# Nanobody mutations at the interface with a bacterial antibiotic biosynthesis monooxygenase

Target sequence: MLGREEEGILMFVVVAKIKAKAGKGDELAEVFKRLVDYVTENEADTLTYICSRSSKNPDEFVFFERYVNEKAFQDHTSSQQFIEMAAAMQGMVEGPVEMDTYQEIAGKF

Starting nanobody sequence: QVQLQESGGGLVQAGGSLRLSCAASGNIFKLLTMGWYRQAPGKEREFVAAISVLGTTLYADSVKGRFTISRDNAKNTVYLQMNSLKPEDTAVYYCASIYNNYWGQGTQVTVSS

The two are predicted to dock like this:
């Protein structure tokens, strides 16, 4: 069981569901992979950042995100590179992104 | 959900100024990075400016130094101050959330020479 940080600190969680416009799913997936690479290399306080693609609909994606606190989430969304990537993908996204926030209460990590 | 409503567009002479406002409804405005896009007739919609919840700003090169984006989180409002306007700035201006794909209806800005 891995729980060093999780045992002593409750994390701020974000879940975001994103639909690609028809025919844009593969292109959007490549953008998301580059975003995950950026987060992995640059955001020490983003502890979990997972992009998953729906097994039933290849145009649907979900991000599961864990931050040390809400400030870390604000830092993530305030980076110039993240803003630039989001602005560049505007034409690939269908409808509103469904985003919800949560306070972590327990988990196995 | 978030609803966005722009105001402040109009007709202005080249070299003049306008201030656009975007009022947001909903309880998640404080989580949103907000921005402005514009679309001229016959052209693709293009990015103009963004501002994060922490105040980080980004501008398209074509407006840098002339436009200033700001936000008032207590009023759930984003502003775009447009100075030194050029005929090339003529477009419908849209308020949007950068990450969440919420869009306003747009407000027309027309810059005459």
């Amino acid at each position: 069981m891995l729980g060093r940080e999780e045992e002593g600190i409750l994390m701020f969680v974000v879940v975001a569901k994103i639909k690609a416009k028809a025919g844009k799913g593969d292109e959007l997936a490549e953008v998301f992979k580059r975003l995950v690479d950026y987060v992995t290399e640059n955001e020490a306080d983003t502890l979990t950042y997972i992009c998953s693609r729906s097994s039933k609909n290849p145009d649907e994606f979900v991000f599961f995100e864990r931050y040390v606190n809400e400030k870390a989430f604000q830092d993530h969304t305030s980076s110039q590179q993240f803003i630039e990537m989001a602005a560049a993908m505007q034409g690939m996204v269908e409808g509103p992104v469904e985003m919800d926030t949560y306070q972590e209460i327990a988990g196995k990590f | 959900q978030v609803q966005l409503q722009e105001s402040g567009g109009g007709l202005v002479q080249a070299g003049g100024s306008l201030r656009l406002s975007c009022a947001a409804s909903g309880n998640i405005f404080k989580l949103l990075t907000m921005g402005w896009y514009r679309q001229a007739p016959g052209k693709e919609r293009e990015f103009v400016a963004a501002i994060s919840v922490l105040g980080t700003t980004l501008y398209a090169d074509s407006v840098k130094g002339r436009f200033t984006i700001s936000r008032d989180n207590a009023k759930n409002t984003v502003y775009l101050q447009m100075n030194s306007l050029k005929p090339e700035d003529t477009a419908v201006y849209y308020c949007a959330s950068i990450y969440n794909n919420y869009w306003g209806q747009g407000t027309q800005v027309t810059v005459s020479s």

The site on the target, an antibiotic biosynthesis monooxygenase, comprised a helical stretch, a loop and a strand. The binder's CDR2 loop lay against target Gln74 to Glu84, while CDR1 reached target Thr77, Ile83 and Met99. CDR3 covered target Phe82 and Ala86 and followed the target backbone from Val93 to Val97. Framework aromatics met target Ala87 and Gln90.

All structures and binding effects described here were computed, not measured. Each trial was made from, and compared with, the best design so far, called the template. Mutations were carried forward only where stated.

## CDR2 and CDR3 around the target helices

In trial 1, leucine 54 to glycine with isoleucine 98 to glutamate sharply reduced predicted binding. Binder Leu54 had rested on target Gln74, Asp75 and Ser78, and binder Ile98 on target Ala86. The variant could not be placed reliably, so its contacts were unknown. A more flexible CDR2 or a charge beside the nonpolar alanine could have been responsible.

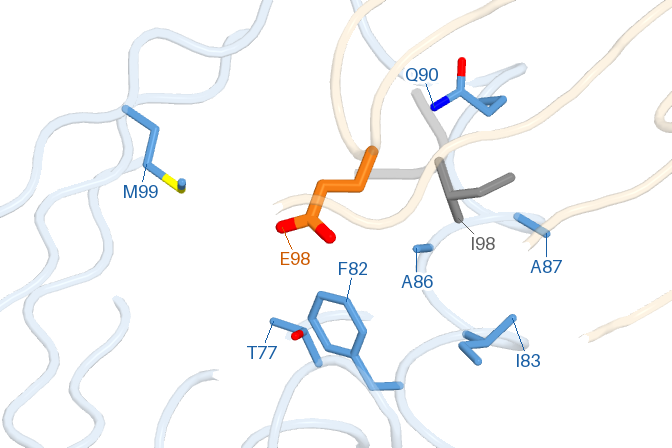
Isoleucine 98 to glutamate near target Phe82, Ala86 and Gln90, with the old side chain gray, the new one orange and target residues blue. Throughout, dashed lines are the polar contacts of just the one model drawn; the text counts only contacts that most of the models share.

Trial 2, serine 52 to isoleucine with tyrosine 102 to tryptophan, yielded a binder expected to grip far less firmly. Binder Ser52 had hydrogen-bonded to target Ser78, and binder Tyr102 had covered target Pro96. No dependable arrangement emerged for the variant. Isoleucine lacks serine's hydroxyl, a plausible cost, although the larger ring at 102 may also have mattered.

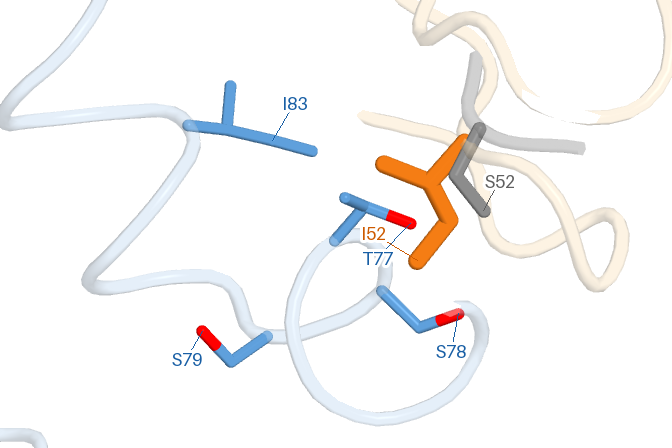
Serine 52 to isoleucine beside target Thr77, Ser78 and Ile83.

In trial 3, serine 52 to threonine brought a decline in predicted affinity. Binder Thr52 kept the hydrogen bond to target Ser78 and added contacts with target Thr77 and Ile83. However, binder Thr56, Leu58 and Tyr99 lost packing against target Ser78, Glu84 and Thr77, respectively. The extra methyl group may have disturbed the surrounding fit.

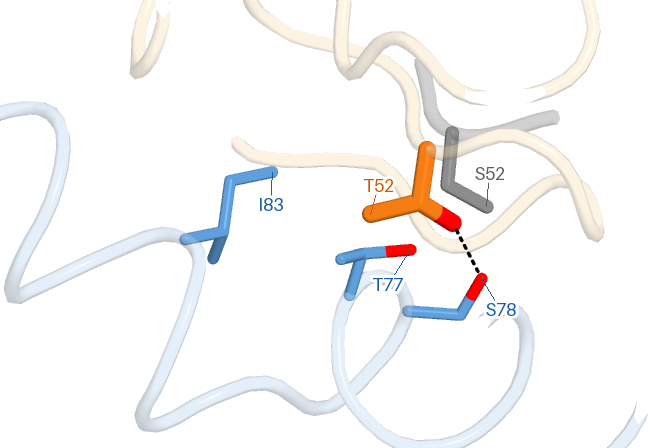
Serine 52 to threonine among target Thr77, Ser78 and Ile83.

Predicted binding was about unchanged in trial 4, after tyrosine 99 to methionine and tyrosine 102 to phenylalanine. The new methionine kept tyrosine's packing with target Thr77 and Phe82, exchanged target Ile83 and Ala86 for target Met99, and lacked the hydrogen bond to the Thr77 backbone. Binder Phe102 still covered target Pro96. Neither tyrosine hydroxyl appeared essential.

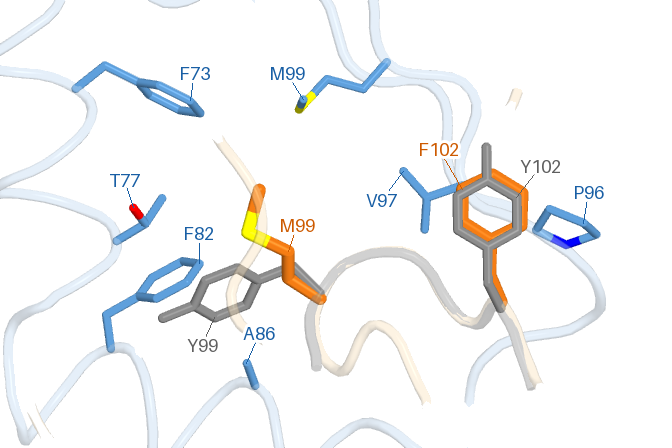
Tyrosine 99 to methionine and tyrosine 102 to phenylalanine, with target Thr77, Phe82, Pro96 and Met99.

## The target loop and the binder's flanking CDRs

Trial 5 combined leucine 31 to histidine with asparagine 101 to serine, and the modelled grip was much weaker. Binder His31 retained contact with target Met99 and added Phe73. Binder Asn101 had hydrogen-bonded to the backbone of target Val93 and Gly95, whereas serine only grazed that loop. Serine was probably too short to replace the amide, though its effect was not isolated.

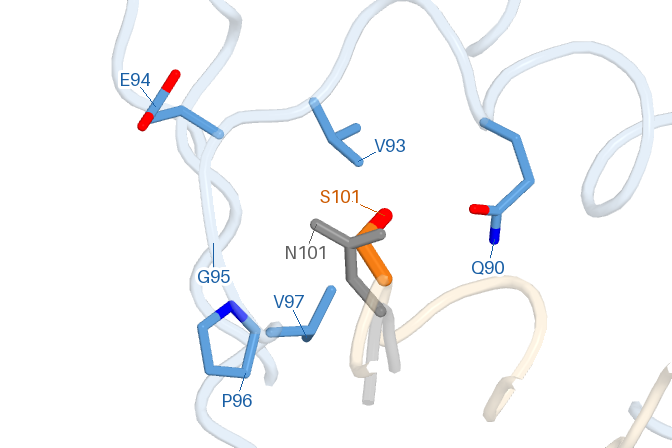
Asparagine 101 to serine beside target Val93, Gly95 and Pro96.

In trial 6, threonine 56 to alanine with asparagine 101 to serine caused a steep decline in computed affinity. Both mutations removed side chains that had hydrogen-bonded to the target backbone, at Ser78 and in the loop, respectively. The variant's placement was uncertain. Another loss involving binder Ser101 suggested that the asparagine mattered, but it had again changed alongside another residue.

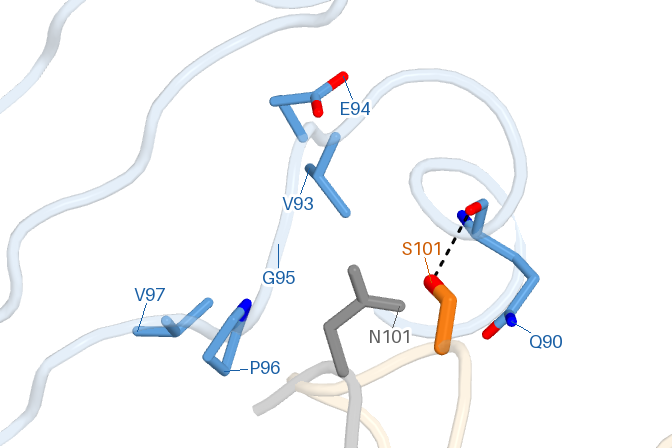
Asparagine 101 to serine, with target Gln90 and the loop from Val93 to Val97.

## The helical face around target Phe82 and Ile83

Predicted binding fell greatly in trial 7, after leucine 58 to lysine. Like leucine, binder Lys58 lay against target Ile83 and Glu84, and it formed no salt bridge with the glutamate. Binder Tyr99 shifted from target Thr77 and Ala86 toward Val97 and Met99, while binder Leu31 lost target Met99. Branched, nonpolar leucine probably covered target Ile83 better than a flexible, charged chain did.

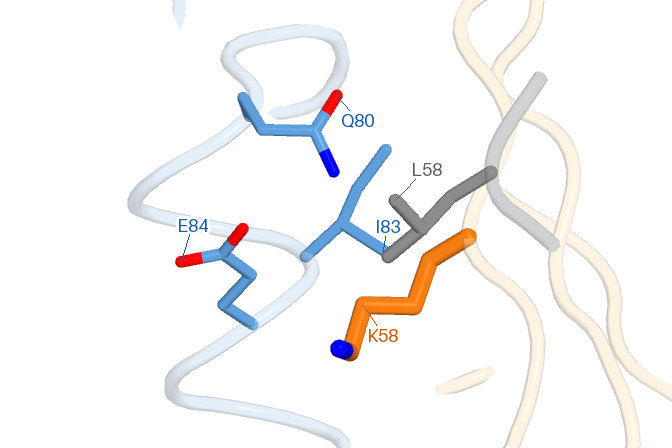
Leucine 58 to lysine near target Gln80, Ile83 and Glu84.

Trial 8, threonine 33 to asparagine, gave a binder predicted to hold less firmly. Binder Asn33 preserved the hydrogen bond to the backbone of target Thr77 but lost contact with Ile83. Elsewhere, binder Tyr99 gained target Ile18 and Met89, while binder Leu31, Val53 and Leu54 shed contacts. The result suggested that threonine's methyl group had provided useful nonpolar surface.

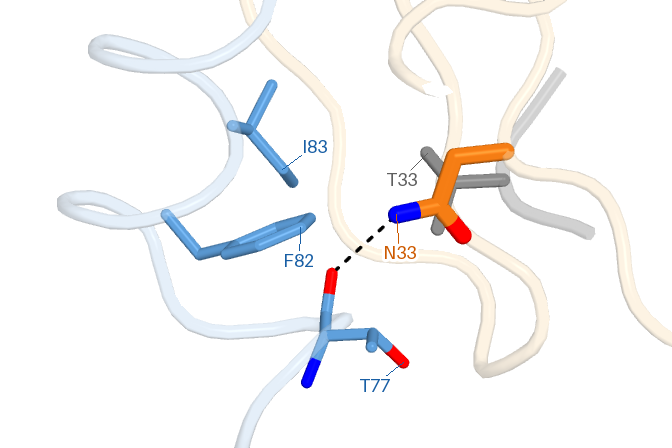
Threonine 33 to asparagine beside target Thr77, Phe82 and Ile83.

In trial 9, threonine 33 to valine with tyrosine 99 to asparagine improved predicted affinity, and the variant became the template. Both positions gave up hydrogen bonding to the backbone of target Thr77. Binder Val33 touched target Phe82 as well as Ile83, while binder Asn99 retained only Phe82. Binder Phe29, Lys30 and Leu32 newly reached target Thr101, Met99 and Phe73, respectively. Valine, similar to threonine in shape but nonpolar, plausibly suited this hydrophobic patch, although neither mutation could be credited alone.

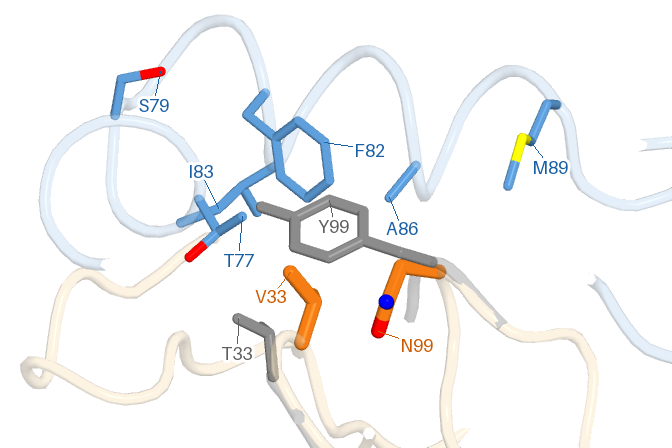
Threonine 33 to valine and tyrosine 99 to asparagine, with target Thr77, Phe82 and Ile83.

Modelled binding stayed about level in trial 10, after isoleucine 98 to valine. In the template, binder Ile98 touched target Ala86 and Gln90, and its backbone hydrogen-bonded to the latter. Valine kept Ala86 and traded the Gln90 interactions for target Ala87. A smaller branched side chain apparently sufficed.

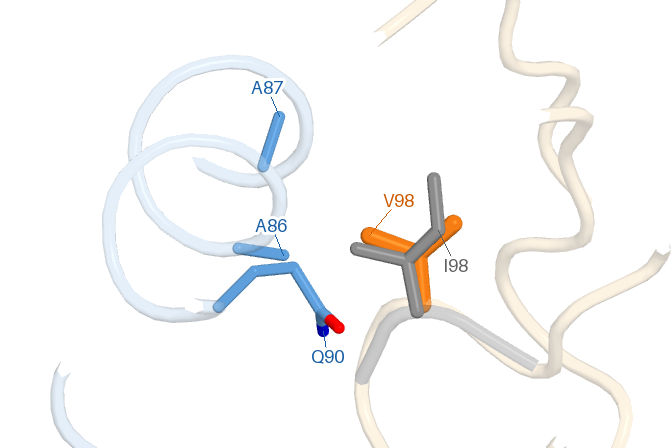
Isoleucine 98 to valine beside target Ala86, Ala87 and Gln90.

Trial 11, asparagine 99 to aspartate with asparagine 100 to valine, yielded a binder expected to grip about as firmly as the template. Binder Asp99 still touched target Phe82, and binder Val100 kept the packing and backbone-to-backbone hydrogen bond with target Val97. Such a bond uses no side-chain atoms, which probably explained the tolerance at position 100.

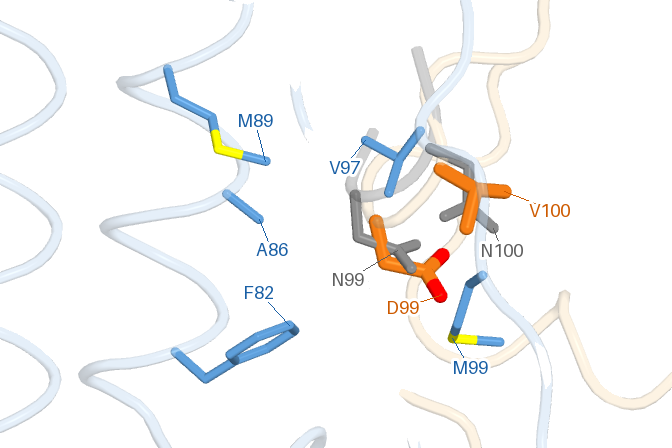
Asparagine 99 to aspartate and asparagine 100 to valine near target Phe82 and Val97.

## CDR2 at target Ser78

In trial 12, serine 52 to tyrosine with valine 53 to leucine produced a large decline in predicted affinity. Binder Ser52 had sat against target Ser78 and Ile83, hydrogen-bonding to the former, and binder Val53 had touched target Gln74. The new contacts could not be established with confidence. Crowding was a plausible cause, particularly from an aromatic ring in the place of a serine.

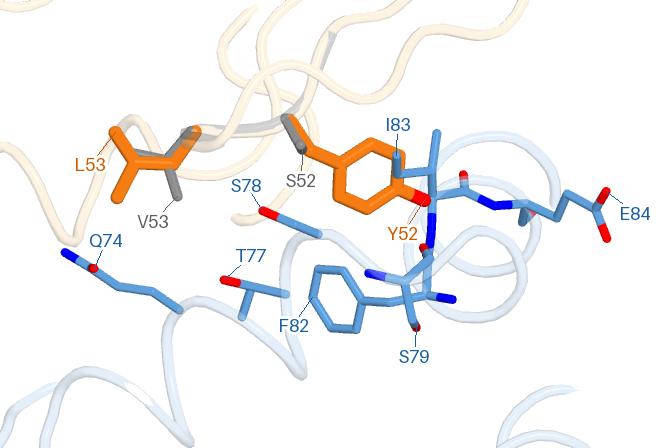
Serine 52 to tyrosine and valine 53 to leucine, overlaid on the template's pose, with target Gln74, Ser78 and Ile83.

Predicted binding improved in trial 13, after leucine 54 to serine, and the mutation was carried forward. Binder Leu54 had leaned on target Gln74 and Ser78, whereas serine offered Ser78 a side-chain hydrogen bond. A small hydroxyl may have suited this polar edge. CDR1 also rearranged, complicating that reading: binder Leu31 took over target Phe73 and Met99 from its neighbours, and binder Phe29 left target Thr101.

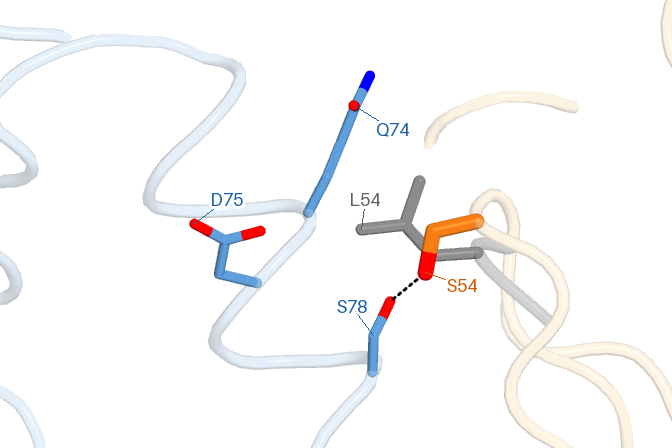
Leucine 54 to serine beside target Gln74, Asp75 and Ser78.

Trial 14 paired leucine 32 to asparagine with serine 52 to alanine, giving a far looser predicted grip. Binder Leu32 had only brushed target Met99, and asparagine found no lasting partner. Binder Ala52 touched target Ser78 and Ile83 but lacked serine's hydrogen bond to Ser78. Binder Leu31, Val53 and Thr56 also lost contacts. The missing hydroxyl was a likely contributor, though an effect of binder Asn32 on CDR1 remained possible.

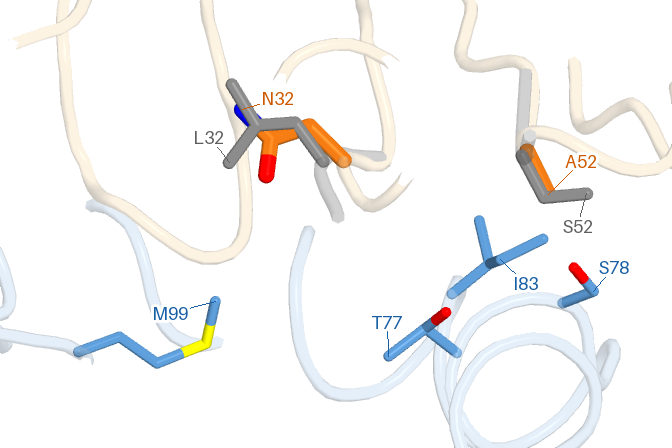
Leucine 32 to asparagine and serine 52 to alanine, with target Ser78, Ile83 and Met99.

## Where the target's helices meet its strands

In trial 15, phenylalanine 29 to tyrosine with asparagine 99 to tyrosine raised computed affinity, and both entered the template. Binder Phe29 had lacked a stable contact, but Tyr29 hydrogen-bonded to target Glu70 and lay against target Phe73, Met99 and Thr101. Binder Tyr99 extended beyond target Phe82 to Ile18, Met85, Met89 and Val97, a largely different setting from the one it had at the start. Binder Leu32 also replaced Leu31 at the interface. Either tyrosine, or both, could have helped by covering hydrophobic surface.

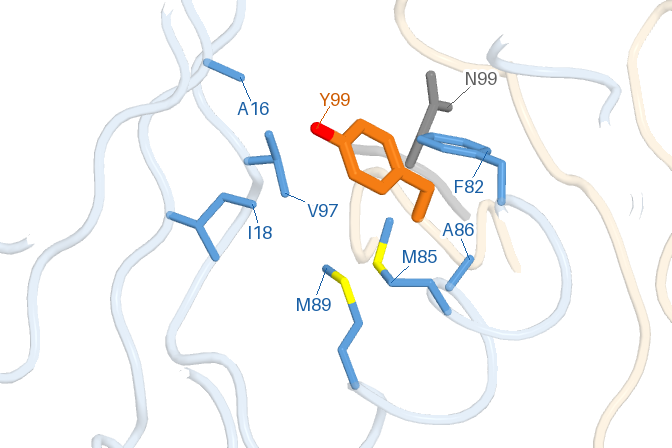
Asparagine 99 to tyrosine among target Ile18, Phe82, Met85, Met89 and Val97.

Predicted binding was much reduced in trial 16, after threonine 56 to leucine and tyrosine 99 to arginine. Binder Leu56 kept target Gln80 and Ile83 and added Ser79, but lost the hydrogen bond to the Ser78 backbone. Binder Arg99 formed a salt bridge with target Glu65, yet retained only Phe82 among tyrosine's partners. The ion pair apparently could not offset the lost packing, the lost hydrogen bond, or their combination.

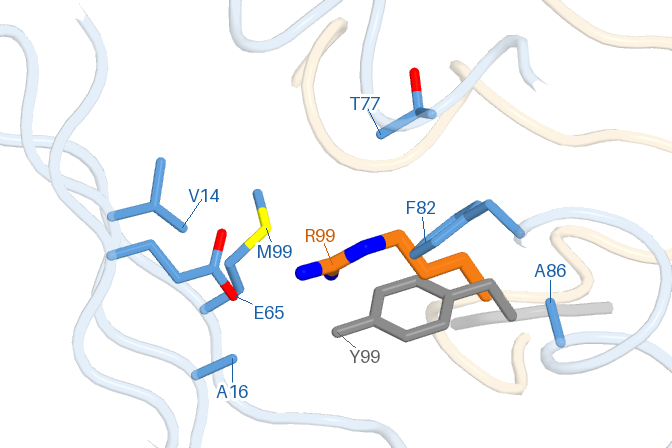
Tyrosine 99 to arginine near target Glu65, Phe82 and Met99.

Trial 17, isoleucine 98 to tryptophan with asparagine 101 to valine, yielded a binder modelled to hold far less firmly. Binder Trp98 met target Phe82 instead of Ala86 and Gln90. Binder Val101 touched target Pro96 but lacked asparagine's hydrogen bond to Gly95. The backbone bond between binder Asn100 and target Val97 also disappeared, suggesting that one or both mutations had displaced CDR3.

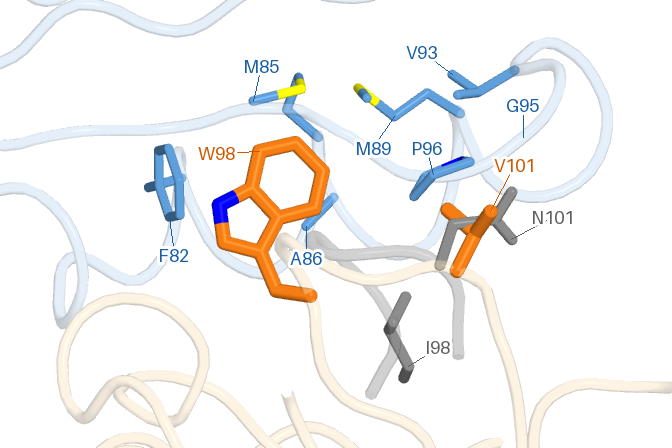
Isoleucine 98 to tryptophan and asparagine 101 to valine, with target Phe82, Ala86, Gly95 and Pro96.

In trial 18, serine 54 to leucine with isoleucine 98 to valine produced no clear departure from the template's predicted affinity. Binder Leu54 lost the side-chain hydrogen bond to target Ser78, but kept the backbone one and regained packing with target Gln74 and Ser78. Binder Val98 preserved contact with target Ala86 and its backbone bond to Gln90. The contacts did not explain why serine's earlier advantage was not evident here.

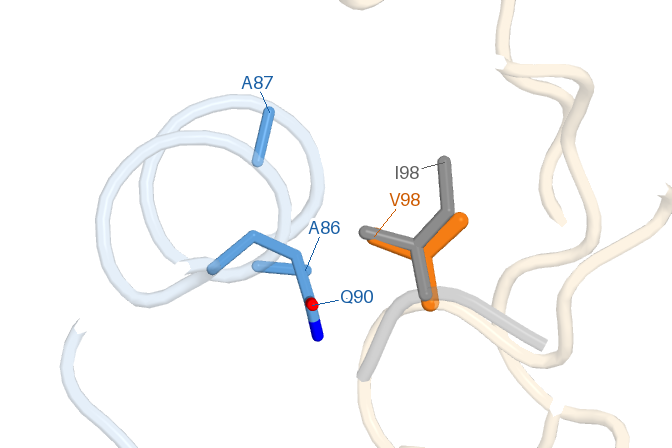
Isoleucine 98 to valine facing target Ala86, Ala87 and Gln90.

## The interface as a whole

The best design came from trial 15. It differed from the start by phenylalanine 29 to tyrosine, threonine 33 to valine and leucine 54 to serine, position 99 having returned to tyrosine. It was predicted to bind far better than the starting nanobody, and its interface was modelled with confidence.

Final sequence: QVQLQESGGGLVQAGGSLRLSCAASGNIYKLLVMGWYRQAPGKEREFVAAISVSGTTLYADSVKGRFTISRDNAKNTVYLQMNSLKPEDTAVYYCASIYNNYWGQGTQVTVSS

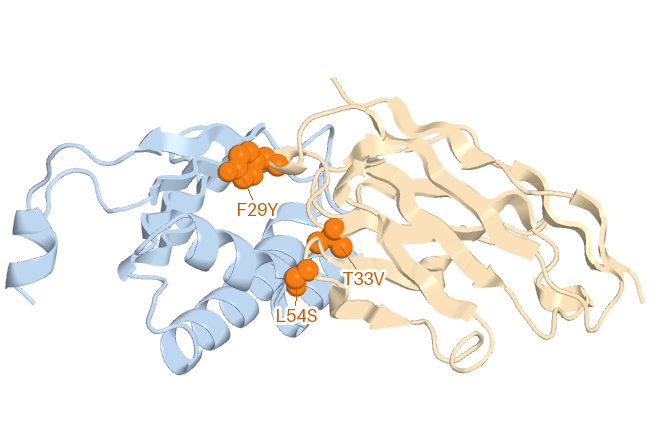
The final complex, with the target pale blue, the binder pale orange and side chains that differ from the start as orange spheres.

The predictions favored nonpolar cover for target Phe82, Ile83 and Ala86, supplied by binder Val33, Leu58 and isoleucine or valine at 98. Tyrosines at binder 29 and 99 were favored as a pair, reaching hydrophobic residues of both helices and strands, although position 99 also accepted methionine, asparagine and aspartate in earlier settings. Binder Tyr102 covered target Pro96, where phenylalanine also served. The framework contacts from binder Tyr37, Phe47 and Trp103 went untested.

Around this core, the predictions favored compact hydrogen-bonding residues: binder Ser52, Thr56 and, less consistently, Ser54 at target Ser78, and binder Asn101 at the backbone of target Gly95. Binder position 100 paired with target Val97 through its backbone and accepted valine.

The clearest substitutions to avoid in the binder were threonine at 52, asparagine at 33 and lysine at 58, each of which lowered predicted binding alone. Alanine or bulky residues at 52, glycine at 54, nonpolar residues at 56, glutamate or tryptophan at 98, arginine at 99, and serine or valine at 101 were also disfavored, but on the evidence of paired mutations only.